Designing a nanobody against a Hibiscus leucine-rich repeat protein

A surface of loops and short strands, mixing acidic, basic and aromatic side chains with exposed backbone, poses a chemical problem: a binder must fit its contours while compensating the polar groups it takes out of water. Here that surface belongs to the leucine-rich repeat-containing N-terminal plant-type domain-containing protein of Hibiscus trionum.

Target: MQLSAFLFLSTMAVCMENNDDPLFQLNDDVLGLIAFKSRIKDPFSYLDSWDEDDSSSCSWRFVRCNPFNGRVLEISLNGLGLSGKIGKGLQKLKYLKVLSLVHNDFNGSIDKLGSVRTYI

Starting nanobody: QVQLQESGGGLVQPGGSLRLSCAASGDIFIFLTPGWYRQAPGHQRELVAVKIGKRYSIYTESVKGRFTISRDNARKMVYLQMNSLKPEDTAVYYCNAQWSGFSPGDGRGYDYWGQGTQVTVSS

Backbone model:
Amino acid sequence: MQLSAFLFLSTMAVCMENNDDPLFQLNDDVLGLIAFKSRIKDPFSYLDSWDEDDSSSCSWRFVRCNPFNGRVLEISLNGLGLSGKIGKGLQKLKYLKVLSLVHNDFNGSIDKLGSVRTYI
Amino acid sequence: QVQLQESGGGLVQPGGSLRLSCAASGDIFIFLTPGWYRQAPGHQRELVAVKIGKRYSIYTESVKGRFTISRDNARKMVYLQMNSLKPEDTAVYYCNAQWSGFSPGDGRGYDYWGQGTQVTVSS
């Protein structure tokens, strides 16, 4: 774990122990999506708003969250001219149910994501 | 589930400033993507600003550098600071909150709208 990620997680863990904290979006989902973004090419800058300094990914374009627990539920990146490899970051999205990456130029295979419905 | 109420509109001279506020109710507001839209008489409602993250916001070209959108999740508030106002900024301004990852009205999320607040820029 990088130092910045460690400090971020330590702060988030303290916040998450307050069950009704509106910051319960502070989880591994942001880190997972940033790691995923780091392995792909985005020539049209569709993902520029995905910022590791954000405390939540739920306002990011193409990301849909469960409104009651703040975890990423669905990612839809269709027809965006993306390419590169689908890295391990998506494994951090423990509540992900749908991943759609159709009409892009990704290469290679995708690691298993459990029961996630995946469209490539 | 979410109700939005705007305030802060009014009459202002060209070059003046206003700050619009939008108060949200409902716990799910913090998961939604807030924005401001406006509609002048005889025109379609148009996007003004959307707050995507802590440092990223989208603005229509005619307001860049003059308007700033911000949000306060703890208070469930969205703001629009409007500086250097021009007569063409005259419109009803609407607070909006929408599910991220999809366009408004794509059938996979819900859009919430306030009632609107009038902004009039004239001498």
């Amino acid at each position: 774990m990088q130092l910045s990620a460690f400090l971020f997680l330590s702060t988030m863990a303290v916040c998450m122990e307050n069950n009704d904290d509106p910051l319960f979006q502070l989880n591994d989902d942001v880190l997972g999506l940033i790691a995923f973004k780091s392995r792909i090419k985005d020539p049209f800058s569709y993902l520029d708003s995905w910022d590791e300094d954000d405390s939540s990914s739920c306002s990011w374009r193409f990301v849909r969250c469960n409104p009651f627990n703040g975890r990423v539920l669905e990612i839809s990146l269709n027809g965006l001219g993306l390419s590169g490899k689908i890295g391990k970051g998506l494994q951090k999205l423990k509540y992900l149910k749908v991943l759609s990456l159709v009409h892009n130029d990704f290469n290679g295979s995708i690691d298993k994501l459990g029961s996630v419905r995946t469209y490539i | 589930q979410v109700q939005l109420q705007e305030s802060g509109g009014g009459l202002v001279q060209p070059g003046g400033s206003l700050r619009l506020s939008c108060a949200a109710s409902g716990d799910i507001f913090i998961f939604l993507t807030p924005g401001w839209y406006r509609q002048a008489p005889g025109h379609q409602r148009e996007l003004v600003a959307v707050k995507i993250g802590k440092r990223y916001s989208i603005y229509t070209e005619s307001v860049k550098g003059r308007f700033t959108i911000s949000r306060d999740n703890a208070r469930k508030m969205v703001y629009l600071q409007m500086n250097s106002l021009k007569p063409e900024d005259t419109a009803v301004y609407y607070c909006n909150a929408q599910w991220s990852g999809f366009s408004p009205g794509d059938g996979r999320g819900y859009d919430y709208w306030g009632q609107g607040t009038q902004v009039t820029v004239s001498s």

All structures and binding outcomes here are computational estimates, and none has been measured. Numbering runs sequentially along each chain, not by an antibody scheme. Each round mutates the parent sequence, meaning the best design so far.

1. Problem: The starting nanobody has no reliable pose, so its contacts are unknown. Would L32M+R108P, in binding loops CDR1 and CDR3, make predicted binding worse or better? Solution: Worse. The pose remains uncertain, and no contacts explain the decline.

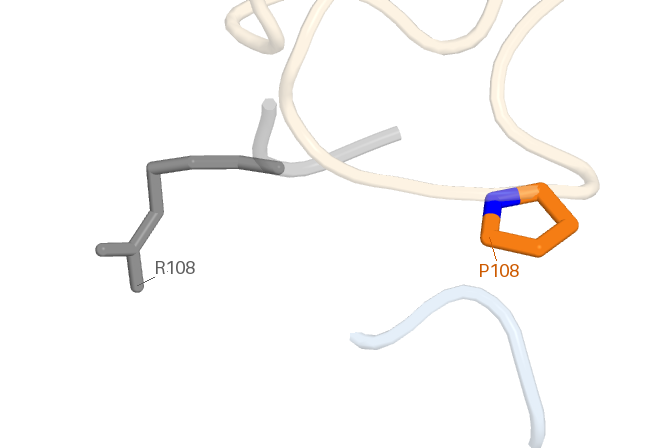
R108P, with no target residue near enough to draw; close-ups show old side chains gray, new ones orange and target residues blue. Each close-up shows one of several predicted models, with close polar atoms joined by dashes; the description keeps to bonds found in a majority of the models.

2. Problem: Does F102H+R108W, both in CDR3, reduce the modelled hold on the target? Solution: Yes, the hold is reduced. With two mutations and no dependable pose, the cause stays open.

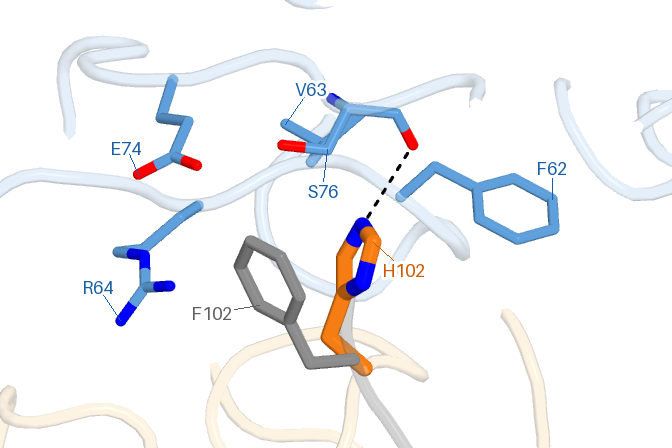
F102H with target Phe62, Val63, Arg64, Glu74 and Ser76.

3. Problem: After R55S+F102N, which puts small polar residues in CDR2 and CDR3, is the binder expected to attach better? Solution: No, less well. Again its placement is too uncertain to suggest why.

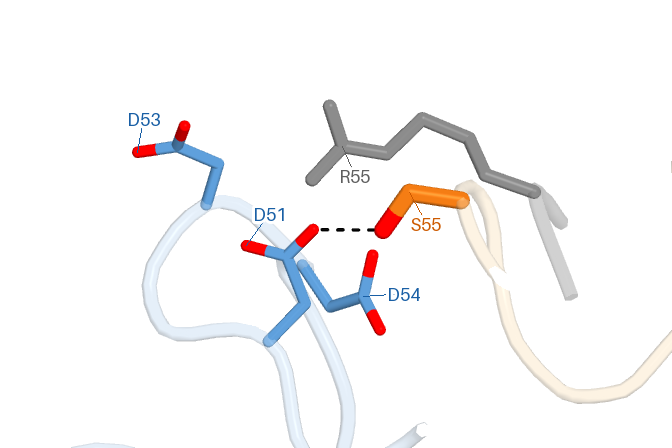
R55S with target Asp51, Asp53 and Asp54.

4. Problem: Would I30F+S100Y, adding aromatic rings to CDR1 and CDR3, worsen or improve predicted binding? Solution: Neither. No clear pose emerges, and the starting design remains the parent sequence.

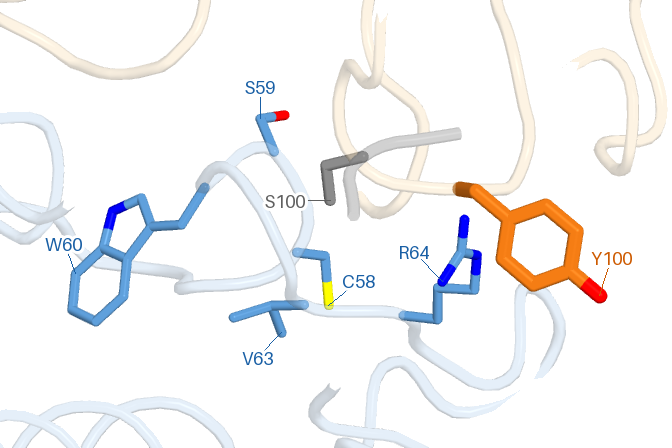
S100Y with target Cys58, Ser59, Trp60, Val63 and Arg64.

5. Problem: Does I52F, exchanging a branched CDR2 side chain for a ring, reduce the computed hold? Solution: No, the hold becomes firmer. A credible pose appears, with Phe52 against target Ser49 and Arg61. The flat ring plausibly offers the arginine a broader resting surface. I52F is carried forward.

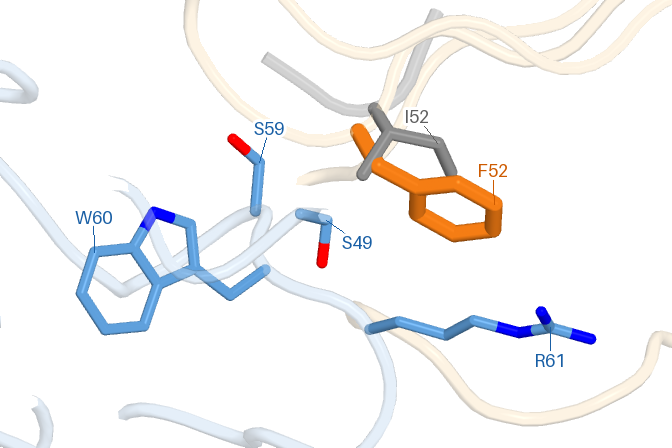
I52F with target Ser49, Ser59, Trp60 and Arg61.

6. Problem: Arg55 in CDR2 forms salt bridges with target Asp51 and Asp53. After R55N, is attachment predicted to improve? Solution: No, it is about as before. Asn55 hydrogen-bonds to target Asp51, while binder Phe102 loses contact with target Arg64. A neutral donor apparently suffices at this acidic loop, but the parent sequence keeps Arg55.

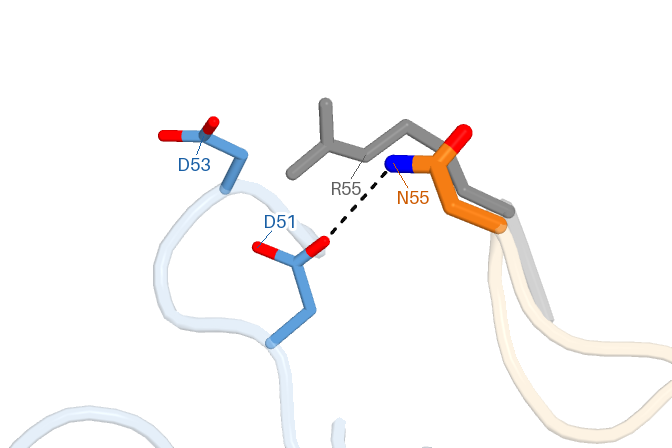
R55N with target Asp51 and Asp53.

7. Problem: Ser100 in CDR3 hydrogen-bonds to the backbone of target Trp60. Would S100G make modelled binding worse or better? Solution: Far better. Gly100 only grazes target Val63 and Arg64, but its neighbours gain hydrogen bonds: the Trp99 backbone to target Arg64, and the Gly101 backbone to that of target Phe62. Glycine's small size and flexibility probably let the loop settle against the target strand. S100G joins the parent sequence.

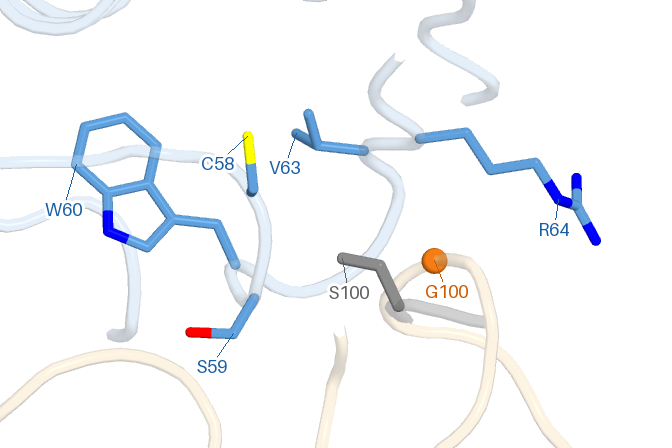
S100G with target Cys58, Ser59, Trp60, Val63 and Arg64.

8. Problem: In CDR2, Phe52 rests on target Arg61, and Tyr56 on target Asp48 and Ser49. Does F52I+Y56G reduce the predicted hold? Solution: Yes, greatly, and the pose becomes uncertain. Undoing round 5 is a likely cause, although this pair does not separate the mutations.

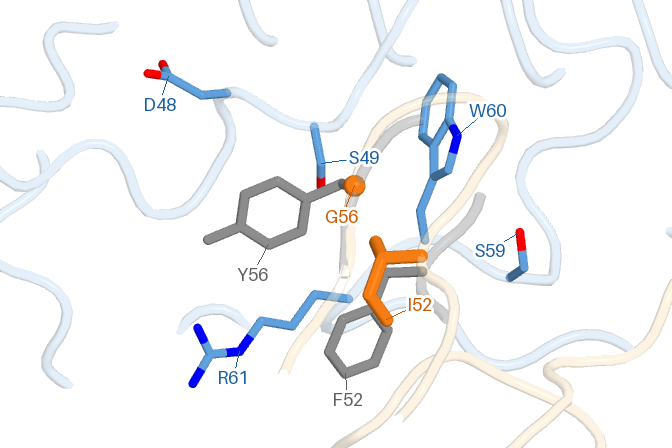
F52I+Y56G with target Asp48, Ser49, Ser59, Trp60 and Arg61.

9. Problem: Binder Phe52 meets target Arg61, while the backbone of binder Gly53 hydrogen-bonds to target Ser59. After F52R+G53A, is the binder expected to attach better? Solution: No, far less well, with no reliable pose. Arg52 might repel the target arginine, or alanine's methyl might obstruct the close backbone approach.

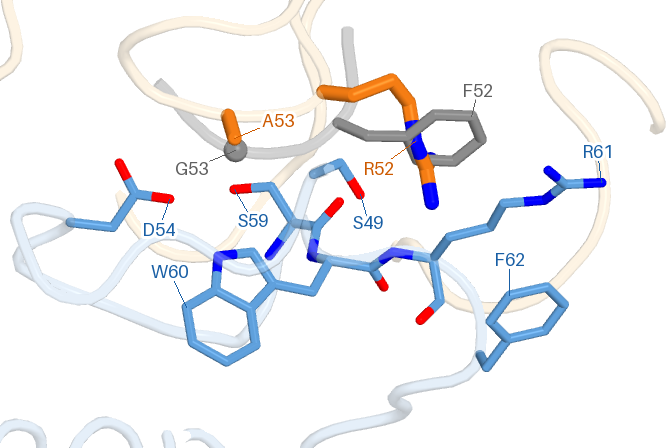
F52R+G53A with target Ser49, Asp54, Ser59, Trp60, Arg61 and Phe62.

10. Problem: Arg108 in CDR3 forms a salt bridge with target Glu74 and lies against target Arg64 despite their like charges. Would R108D worsen or improve computed binding? Solution: It becomes far worse. Asp108 finds no lasting contact, and binder Trp99 and Gly101 lose their backbone bonds to the strand, although Phe52 gains contact with target Ser49. Aspartate is probably too short to replace arginine's packing and may be repelled by the glutamate.

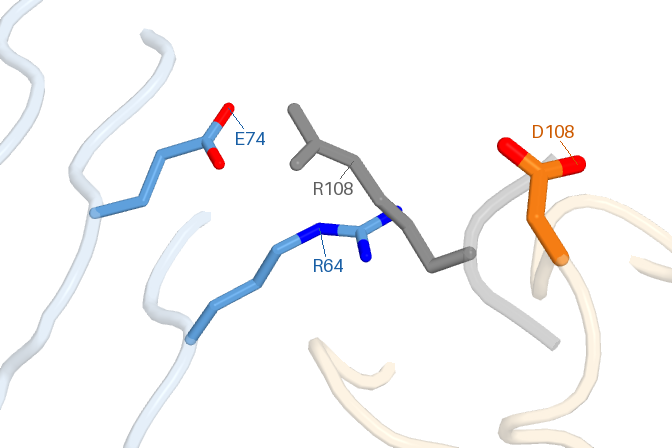
R108D with target Arg64 and Glu74.

11. Problem: Gly101 in CDR3 pairs backbone to backbone with target Phe62 and Val63. Does G101L reduce the modelled hold? Solution: Yes. Leu101 touches target Phe62, Val63, Arg64, Glu74 and Ser76, and binder Phe52 reaches target Ser49. However, binder Phe102 leaves target Phe62 and Arg64, and binder Trp99 loses its backbone bond. Leucine seems to compete for space its neighbour already fills.

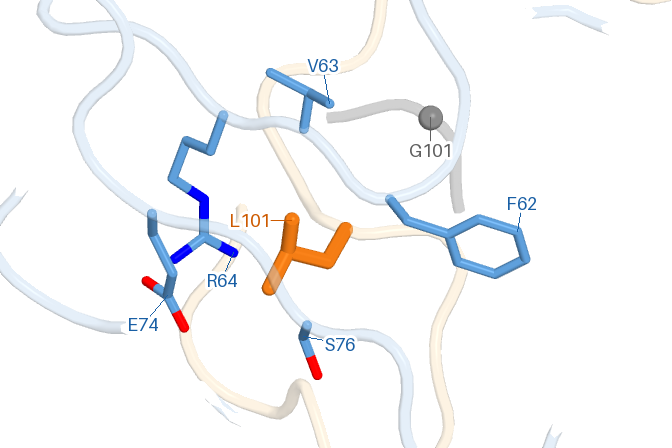
G101L with target Phe62, Val63, Arg64, Glu74 and Ser76.

12. Problem: Thr33 in CDR1 touches target Ser59, and binder Tyr56 touches target Asp48 and Ser49. After T33H+Y56F, is predicted attachment better? Solution: No, it is far poorer. Phe56 keeps tyrosine's contacts, and His33 adds hydrogen bonds to the backbone of target Ser59 and Trp60. Yet the pose shifts, breaking the bonds from binder Trp99 to target Arg64 and binder Gly101 to target Val63, along with binder Arg108's packing. The larger histidine may force this shift, though it is not tested alone.

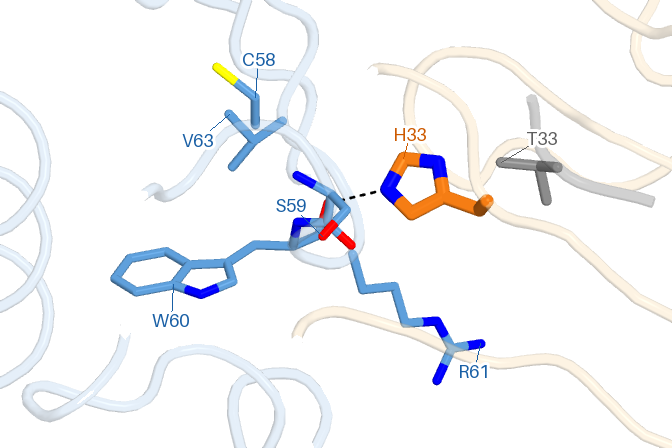
T33H with target Cys58, Ser59, Trp60, Arg61 and Val63.

13. Problem: Asp106 in CDR3 forms a salt bridge with target Arg64. Would D106W make expected binding worse or better? Solution: Worse. Trp106 covers target Val63, Arg64, Glu74 and Ser76, but binder Arg108 loses its packing and salt bridge, and binder Trp99 its backbone bond. The bulky ring probably displaces more useful interactions.

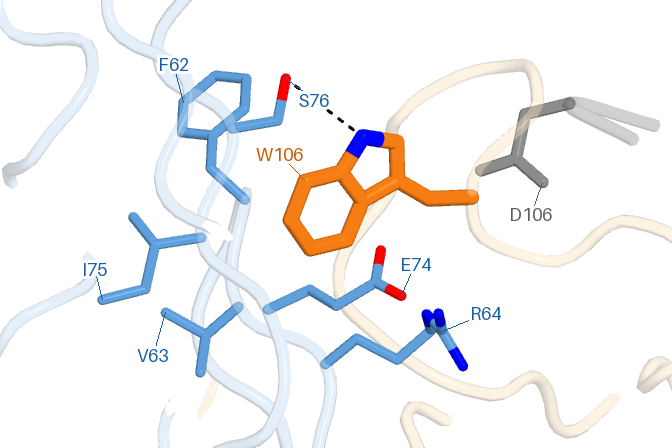
D106W with target Phe62, Val63, Arg64, Glu74, Ile75 and Ser76.

14. Problem: Binder Tyr56 lies against target Asp48 and Ser49. Does Y56R reduce the computed hold? Solution: Yes, it weakens. Arg56 keeps both contacts without gaining a salt bridge, while the bridge from binder Asp106 to target Arg64 disappears. The local contacts do not explain the decline.

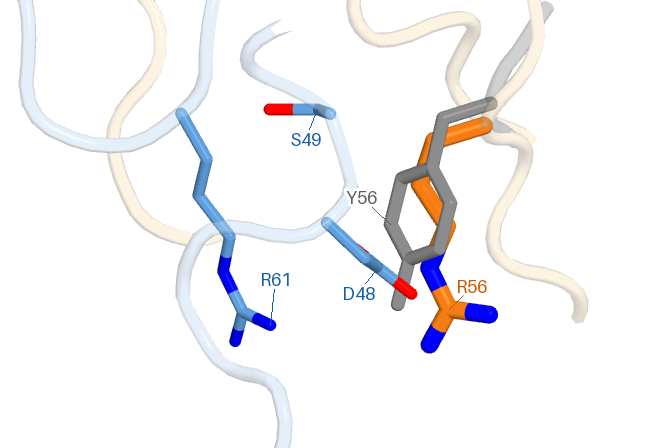
Y56R with target Asp48, Ser49 and Arg61.

15. Problem: Ile58 in CDR2 leans on target Arg61, and binder Gly100 brushes target Val63 and Arg64. After I58L+G100L, is modelled attachment better? Solution: No, far poorer, and no trustworthy pose remains. Round 7 suggests that Leu100 crowds the strand, but Leu58 may contribute.

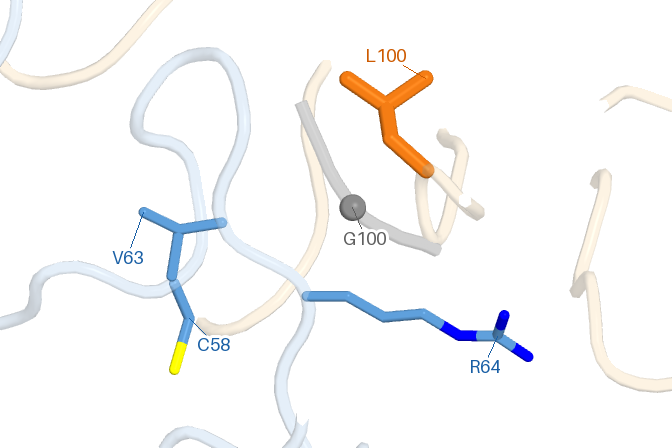
G100L with target Cys58, Val63 and Arg64.

16. Problem: Phe31 in CDR1 nestles against target Cys58, Pro67, Asn69 and Gly70, and binder Gly53 bonds through its backbone to target Ser59. Would F31S+G53I worsen or improve predicted binding? Solution: It becomes far worse, and the binder cannot be placed reliably. Lost aromatic packing, crowding by Ile53, or both could be responsible.

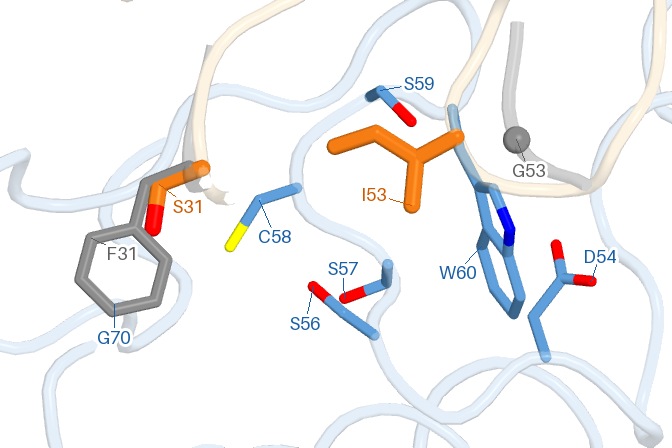
F31S+G53I with target Asp54, Cys58, Ser59, Trp60 and Gly70.

17. Problem: Binder Tyr56 contacts target Asp48 and Ser49, while Tyr110 in CDR3 has no stable target partner. Does Y56G+Y110L reduce the expected hold? Solution: No, it becomes firmer. Gly56 just skims target Ser49, and Leu110 finds no partner either. Binder Arg55 gains packing against target Asp51, while binder Asp106 loses its salt bridge. Glycine may let CDR2 relax, but neither mutation can be credited alone, and both are carried forward. Tolerance of Gly56 also points to F52I as the trouble in round 8.

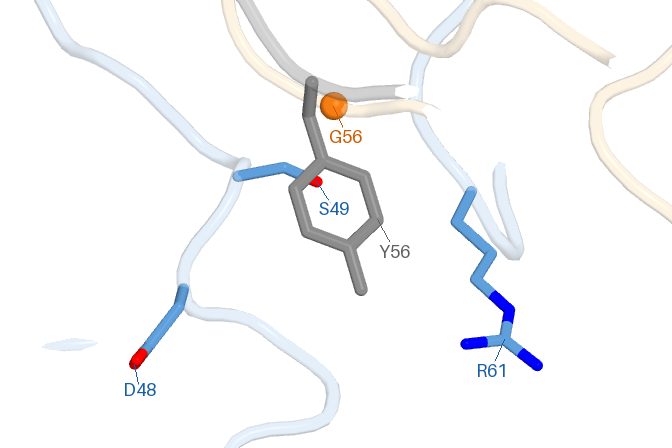
Y56G with target Asp48, Ser49 and Arg61.

18. Problem: Binder Arg55 now lies against target Asp51 and forms a salt bridge with it. After R55K, is predicted attachment better? Solution: No, about as before. Lys55 preserves both interactions, and binder Lys54 gains a hydrogen bond to the backbone of target Asp53. Either positive side chain appears adequate, and Arg55 stays.

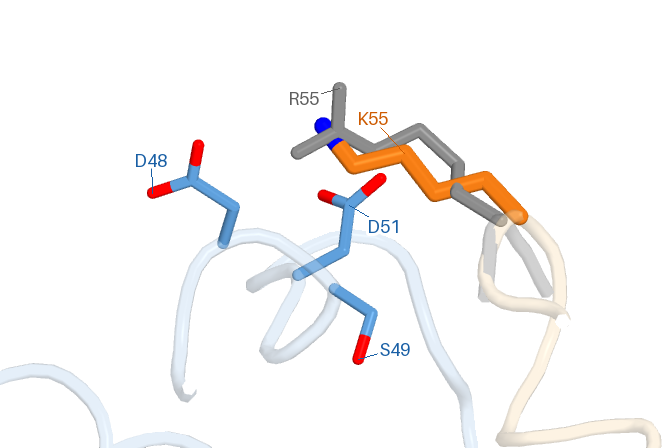
R55K with target Asp48, Ser49 and Asp51.

The best design carries I52F+Y56G+S100G+Y110L. It has a confidently modelled interface and is predicted to bind far better than the start.

Final sequence: QVQLQESGGGLVQPGGSLRLSCAASGDIFIFLTPGWYRQAPGHQRELVAVKFGKRGSIYTESVKGRFTISRDNARKMVYLQMNSLKPEDTAVYYCNAQWGGFSPGDGRGLDYWGQGTQVTVSS

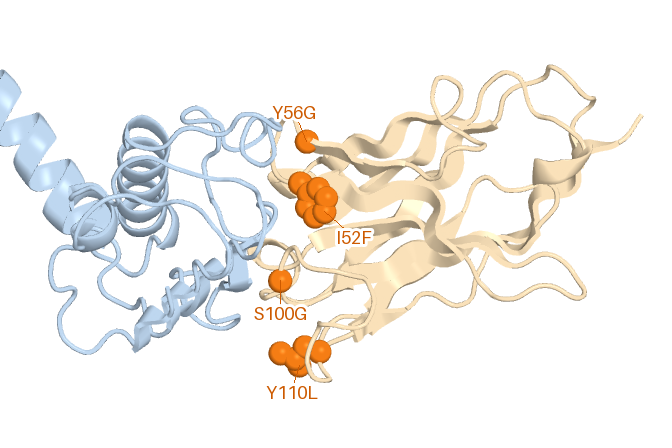
The final complex, with the target pale blue, the binder pale orange and side chains that differ from the start as orange spheres.

Against this target, the predictions favor a CDR3 lying close along the target strand from Phe62 to Cys65. Glycines at binder positions 100 and 101 appear to permit backbone pairing, flanked by aromatic packing from Trp99 and Phe102. Binder position 108 favors arginine, which reaches target Glu74, whereas binder Asp106's salt bridge seems dispensable.

In CDR2, the predictions favor aromatic Phe52 against target Arg61, accompanied by Ile58, and a small Gly53 beside target Ser59. Binder position 55 accepts arginine, lysine or asparagine opposite target Asp51, and position 56 needs no ring. In CDR1, hydrophobic Ile28 and Phe31 cover the target loop around Pro67, although their individual contributions are untested.

The changes to avoid are aspartate at binder position 108, arginine at 56, and bulk at 101 or 106, and probably at 53 or 100. In these models, extra side-chain contacts do not make up for disturbing CDR3's backbone bonds to the target.